# A nanobody against a Limosilactobacillus DUF6877 protein

The target was a DUF6877 domain-containing protein from Limosilactobacillus, and the sequence used may represent just one domain of it.

Target sequence: MKDGMERINQLFDEYDFPLTAMQTVRVRLGDWFIGGGKSTDGYVWQQARYLENLIRYGLAERKAVIE

Starting nanobody (VHH): QVQLVESGGGLVQAGGSLRLSCAVSGRYFSSLNMGWFRQAPGKEREFVAGIGGDDGRTYVADSAKGRFTISRDNAKNSVYLQMDSLKPEDTALYYCAALYFLPNRGPGSSRFRMYWGQGTQVTVSS

Modelled complex:
């Protein structure tokens, strides 16, 4: 299933975001969840879009892969 | 790893009360966001109540307002749903759920995960 929660986690796997951005998404999704929100909601995709924009504007660093 | 175990369900007459408990094991998470959901046969799972980990803010679905109260006890790693004035329409399998966020900047990654208990049955007879 390709929902916004899976997309957000994929972005976190690939990039380091500013702490403020991570806190913003944490608070937003926390509030969404305790109000009965679903992971397939458009609101969750809006959070994924927010993170994608940070990447596009050079405000997130691609993670180093150490394997 | 996080496990959620519900208890306190049972058979009760209309107008009665029950208190559901959700014990959380594994990681300590007094700041985790928690919720109660329910599913009656043939219906979609629906939100009942939620409680915020950071500020303890609560929300209750319209169908349960004035009758159900959600609370938490961080010392016991537990969340409760007090259900008063029960109606036959409240008959359902009740689940607790948690939204877990791990902020990790090391070799791992930050990640949202949703955990669900196996449910506890509430049956309200006329």
């Amino acid at each position: 299933m390709k929902d916004g929660m899976e997309r957000i986690n994929q972005l976190f796997d690939e990039y380091d975001f500013p702490l403020t951005a991570m806190q913003t998404v944490r608070v937003r999704l926390g509030d969404w969840f305790i109000g009965g929100g679903k992971s397939t909601d458009g609101y969750v995709w809006q959070q994924a879009r927010y993170l994608e924009n940070l990447i596009r504007y050079g405000l997130a660093e691609r993670k180093a892969v150490i394997e | 790893q996080v496990q959620l175990v519900e208890s306190g369900g049972g058979l009760v007459q209309a107008g009665g009360s029950l208190r559901l408990s959700c014990a959380v094991s594994g990681r300590y998470f007094s700041s985790l966001n928690m919720g109660w959901f329910r599913q009656a046969p043939g219906k979609e799972r629906e939100f009942v109540a939620g409680i915020g980990g950071d500020d303890g803010r609560t929300y209750v679905a319209d169908s349960a307002k004035g009758r159900f109260t959600i609370s938490r006890d961080n010392a016991k790693n537990s969340v409760y749903l007090q259900m008063d004035s029960l109606k036959p329409e409240d008959t359902a399998l009740y689940y607790c759920a948690a939204l877990y966020f791990l902020p990790n900047r090391g070799p791992g990654s930050s990640r949202f995960r949703m955990y669900w208990g196996q449910g506890t049955q509430v049956t309200v007879s006329s």

The site was mostly helical. It combined hydrophobic target residues, including F12, L29, F33 and I34, with charged ones such as D13, R26, D31 and K63. Residues are numbered sequentially along each chain, without an antibody numbering scheme.

All structures were modeled, so every effect on binding described here is a prediction and not a measurement. Each variant was compared with the parent sequence, meaning the best design up to that point.

## CDR3 around target F12

The F101→L variant was predicted to bind more weakly than the parent sequence. The binder's F101 had rested against target F12, M22 and R26, whereas leucine reached only F12 and R26. Along the same loop, R105 lost a hydrogen bond to the backbone of target F17, and S109 and S110 stopped packing against target D13 and F12, respectively. The broad ring probably both covered the site and supported the loop.

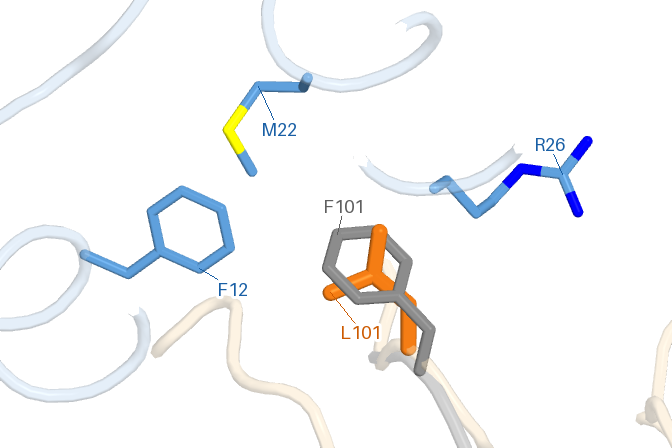
F101→L beside target F12, M22 and R26, with the old side chain gray, the new one orange and target residues blue. In every panel, a dashed line is a polar contact in that particular model; the description keeps to bonds found in a majority of the models.

With G108→L, predicted recognition of the target improved. The glycine backbone had hydrogen-bonded to target K63, yet leucine made no lasting target contact. Instead, the neighboring S109 gained hydrogen bonds to K63 and to the backbone of target F12, while the binder's D54 and R105 lost their links to target R26 and F17. Replacing a flexible glycine may have settled the loop in a more favorable shape. The edit was carried forward.

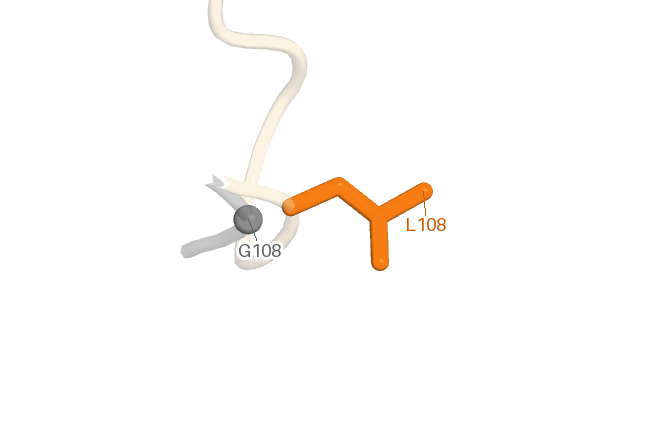
G108→L, with no target residue near enough to be drawn.

For S110→A, computed binding went up. Serine had only grazed target F12 and M22, but alanine packed against F12, and the salt bridge between the binder's D54 and target R26 returned. A methyl group plausibly suited these nonpolar surroundings better than a hydroxyl, which is costly to bury without a partner. The parent sequence now carried G108→L/S110→A.

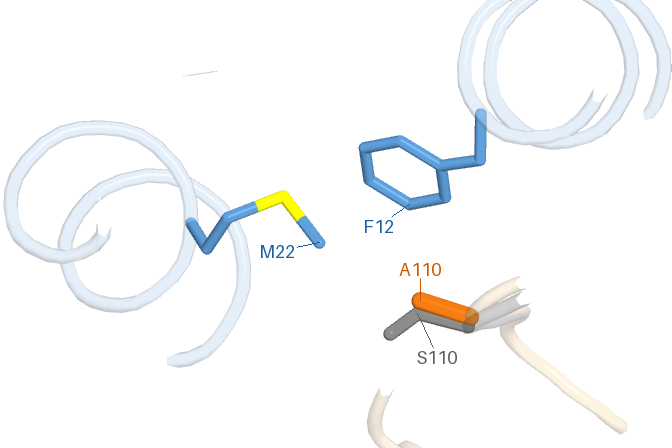
S110→A with target F12 and M22.

The A110→L variant was judged strongly detrimental to modeled binding. Leucine gave up alanine's contact with target F12 and lay against target M22 and R26. The binder's F101 also left F12, and S109 no longer packed on target D13. New hydrogen bonds from N104 to target D13 and from R105 to target K63 did not compensate. The position seemed to have room for only a small group, with extra bulk rearranging the loop.

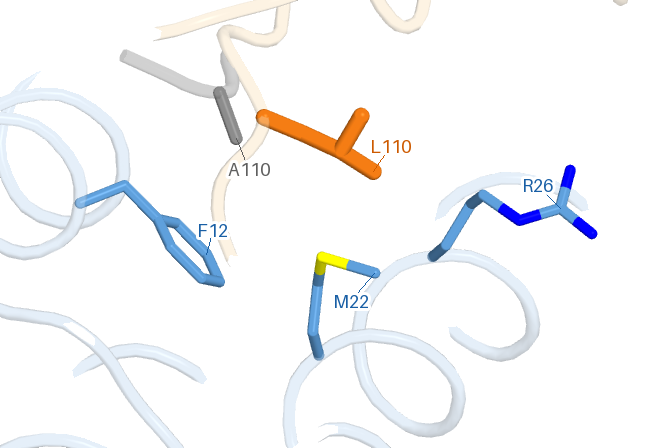
A110→L with target F12, M22 and R26.

## The CDR2 turn and the surface around target F33

Prediction placed G56→S level with the parent sequence. Neither glycine nor serine at this CDR2 position held a steady contact with the target, so the added hydroxyl apparently had nothing to bind or obstruct. The edit was not retained, nor was any other that merely matched its parent.

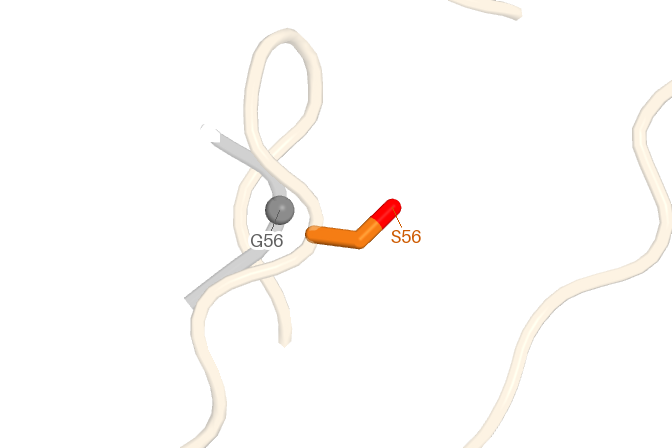
G56→S, with no target residue close enough to appear.

Carrying N33→H, the modeled complex appeared less stable than that of the parent sequence. Histidine touched the same target residues as this CDR1 asparagine had, namely G30, F33 and I34. However, the binder's framework residue F37 lost contact with target F33, while M114 gained one with target W32. The larger ring may have shifted the way target F33 sat among its neighbors.

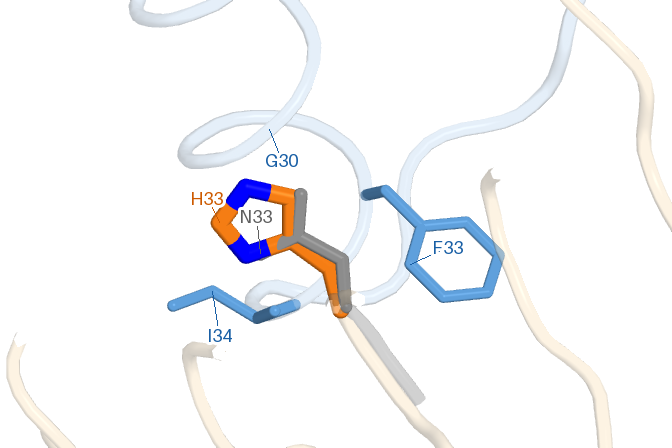
N33→H with target G30, F33 and I34.

The M114→I variant was expected to be a weaker binder than the parent sequence. Isoleucine kept this CDR3 methionine's contact with target F33 and added target M5. Meanwhile, the binder's N33 came away from target F33, and S109 lost both its packing on target D13 and its bond to the target F12 backbone. A side chain that branches close to the backbone probably fitted less easily here than flexible methionine.

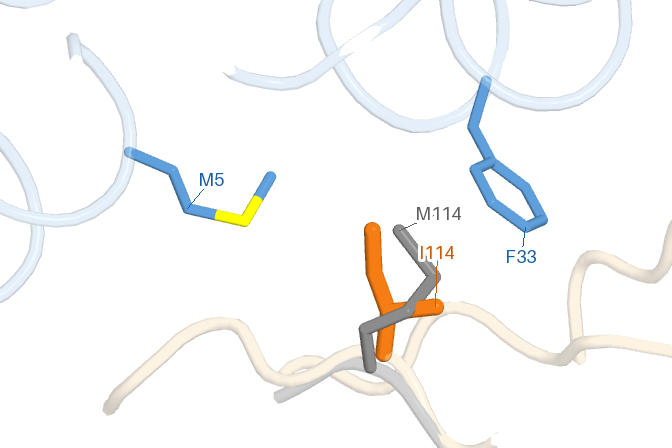
M114→I with target M5 and F33.

## The polar and aromatic contacts of CDR3 and CDR2

With S109→N, predicted recognition continued essentially unaltered. The CDR3 serine had hydrogen-bonded to target D13, K63 and the F12 backbone. Asparagine preserved the first two bonds and packed against K63 as well as D13. A short amide apparently could do most of the hydroxyl's work, even without the bond to F12.

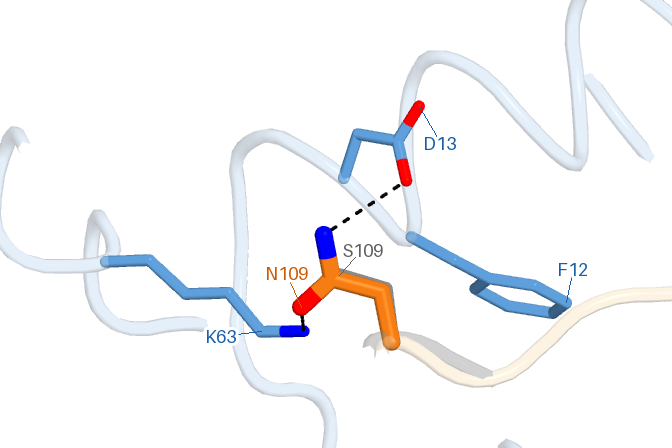
S109→N with target F12, D13 and K63.

For Y59→N, computed binding stayed flat. The CDR2 tyrosine had lain over target I34 and G35, near the end of a helix. Asparagine exchanged that packing for a hydrogen bond to the I34 backbone. Either the two interactions were of similar worth or neither contributed much.

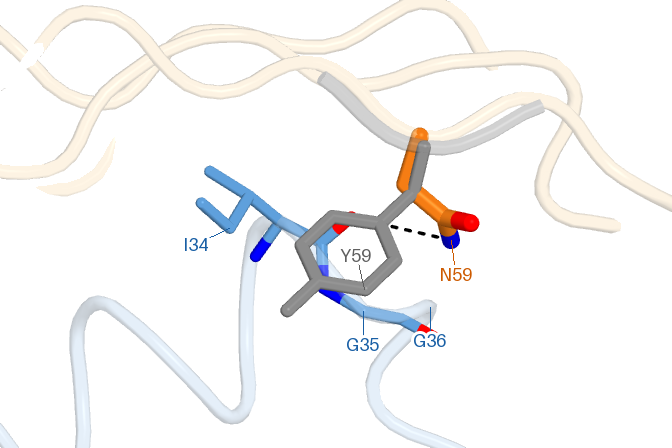
Y59→N with target I34, G35 and G36.

F101→L, this time made in the G108→L/S110→A parent sequence, was predicted to be strongly detrimental. Leucine still touched target F12 and R26, as phenylalanine had, so its own partners did not explain the drop. The binder's S109, however, lost its bond to the target F12 backbone and its packing on target D13. That packing had also disappeared with the earlier F101→L, suggesting that the ring helped to position the rest of CDR3.

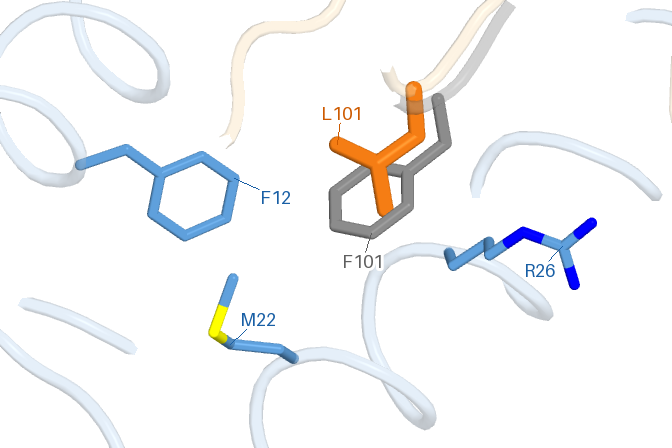
F101→L in the G108→L/S110→A background, with target F12, M22 and R26.

## The binder surface facing target I34

In the models, Y59→S ranked alongside the parent sequence. Serine barely reached target I34 and G35, on which tyrosine had packed, and no replacement bond appeared. Because the ring could be removed without evident cost, its packing probably contributed little.

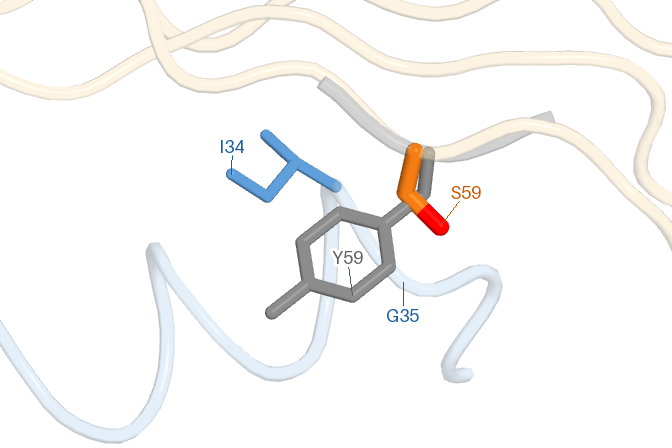
Y59→S with target I34 and G35.

The complex carrying N33→A was computed to be about as stable as that of the parent sequence. Alanine retained target F33 and I34 but no longer reached target G30. The binder's adjacent L32 took up contacts with G30 and target R26, while A110 lost its packing on target F12. Taken with the histidine variant, this suggested that position 33 could shrink more easily than grow, and that its amide was dispensable.

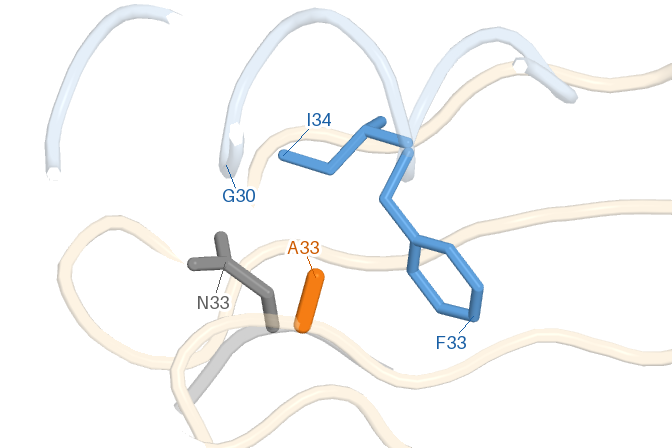
N33→A with target G30, F33 and I34.

The G52→V variant was predicted to bind less well than the parent sequence. Valine packed against target I34, which the CDR2 glycine had only brushed. Yet the binder's N33 lost contact with I34, and both F47 and Y59 lost target G35. The space left by glycine probably let the end of the target helix approach closely, and filling it seemed to push that segment away.

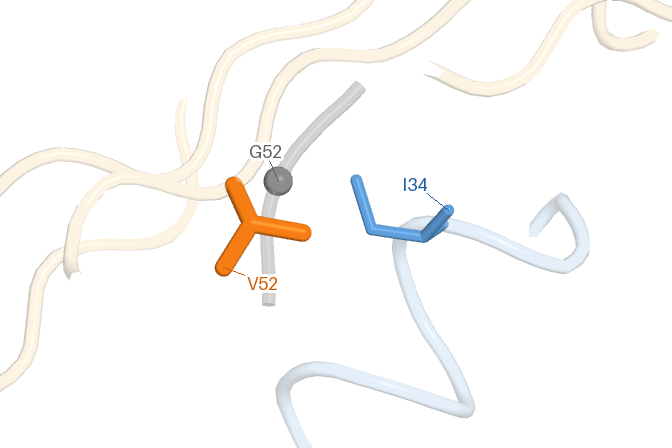
G52→V with target I34.

After Y59→F, modeled recognition remained much the same. Phenylalanine covered target I34 and G35 just as tyrosine had, so the hydroxyl appeared unnecessary. With asparagine and serine also tolerated, binder position 59 showed no clear preference for size or polarity.

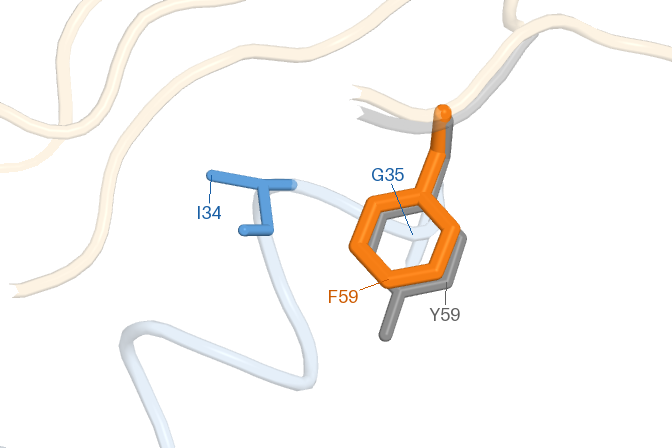
Y59→F with target I34 and G35.

## CDR3 against the target's first helix

For F112→S, predicted binding fell sharply. The binder's phenylalanine had nestled among target M5, I8, F12, V25, R26 and L29, a largely hydrophobic pocket between helices. Serine kept only the backbone hydrogen bond to target N9. The binder's F101 shifted from target F12 to L29, S109 lost its bond to the F12 backbone, and Y59 left target G35. The ring most likely served as an anchor that a small polar group could not replace.

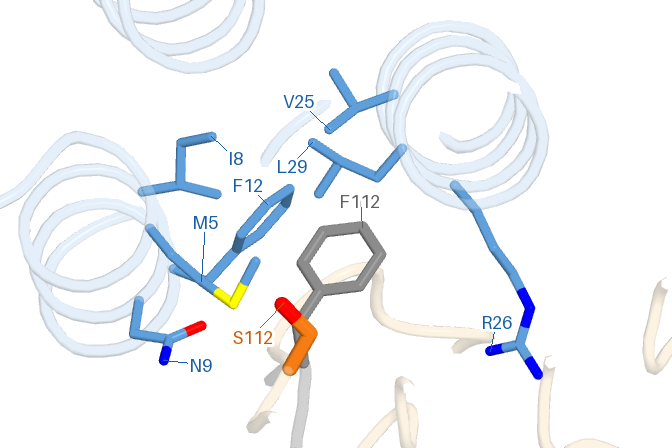
F112→S with target M5, I8, N9, F12, V25, R26 and L29.

The computed verdict on S109→Y was strongly unfavorable. Tyrosine held no stable contact with the target, forfeiting serine's hydrogen bonds to target D13, K63 and the F12 backbone. The adjacent A110 also came off target F12. Although tyrosine has a hydroxyl too, its bulky ring probably could not fit where serine had sat.

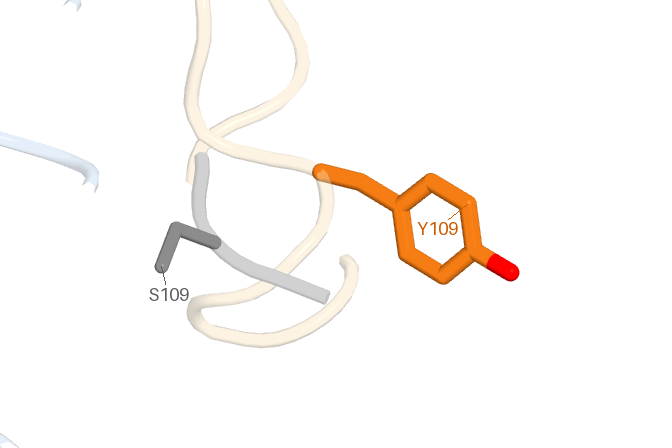
S109→Y, with the old binder laid onto the new pose and no target residue near enough to be drawn.

Modeling placed S109→Q far below the parent sequence. Glutamine bonded to and packed against target K63, but lost serine's contacts with target D13 and F12. The tolerated asparagine, just one methylene shorter, had also lost F12 but had kept D13. Across these variants, the requirement seemed to be a polar side chain short enough to engage D13 and K63 together.

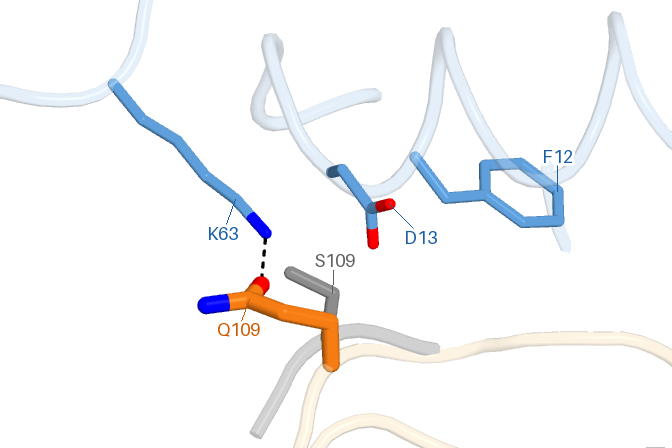
S109→Q with target F12, D13 and K63.

## The margins of target I34 and F33

With I51→F, the modeled complex appeared as stable as that of the parent sequence. Both isoleucine and phenylalanine at this CDR2 position made only glancing contact with target I34. The added bulk was apparently accommodated without being brought to bear on the target.

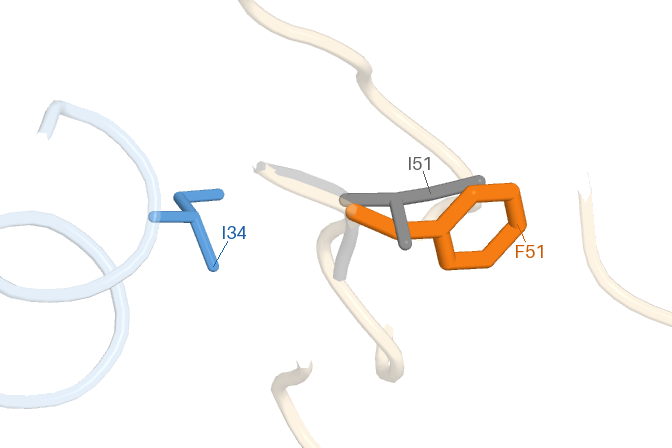
I51→F with target I34.

The A97→S variant was no different from the parent sequence in predicted binding. Alanine, at the base of CDR3, lay at the fringe of target F33, and serine did the same. So slight a contact presumably left little for a hydroxyl to improve or spoil.

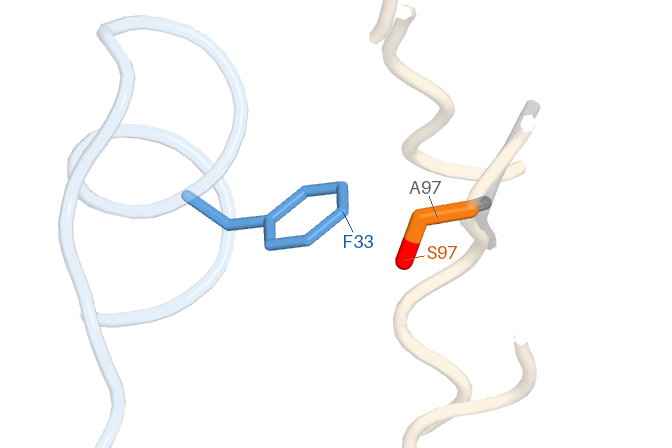
A97→S with target F33.

## What the target asked of a binder

The best design carried G108→L/S110→A. It was predicted to bind far better than the starting nanobody, and its interface was modeled with confidence.

Final sequence: QVQLVESGGGLVQAGGSLRLSCAVSGRYFSSLNMGWFRQAPGKEREFVAGIGGDDGRTYVADSAKGRFTISRDNAKNSVYLQMDSLKPEDTALYYCAALYFLPNRGPLSARFRMYWGQGTQVTVSS

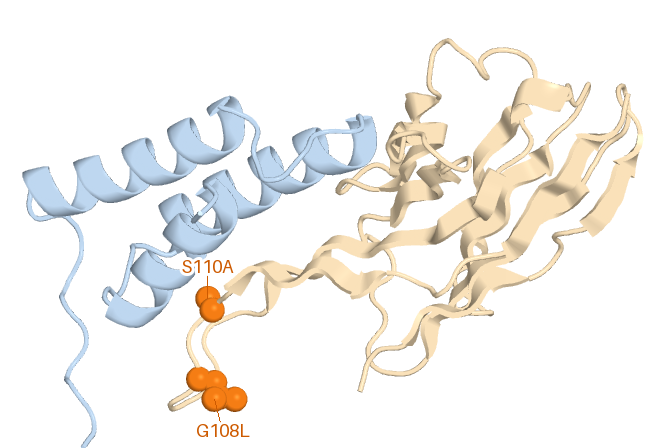
The whole final complex, with the target pale blue, the binder pale orange and the side chains that differ from the start as orange spheres.

The predictions favored an interface carried chiefly by CDR3. They called for phenylalanine at binder position 112, filling the hydrophobic pocket, and at 101, against target F12 and R26. Position 109 needed a short polar residue, serine or asparagine, that could reach both target D13 and K63. Position 110 did best with small, nonpolar alanine. Leucine was preferred to glycine at 108, probably through an effect on loop shape.

Around target F33 and I34, the models favored methionine over isoleucine at binder position 114, glycine over valine at 52, and a residue no larger than asparagine at 33. Positions 51, 56, 59 and 97 accepted the edits tried without benefit. The binder's salt bridges from D54, R57 and R111 to target R26, D31 and D13, respectively, were present in the final model, as was packing by F37, F47 and L99, but none of these residues was edited.

The changes to avoid, according to the predictions, were removing either CDR3 phenylalanine ring, placing a long or bulky side chain at binder position 109 or 110, and crowding target F33 and I34. A new contact was generally a poor bargain when it came at the expense of neighboring ones.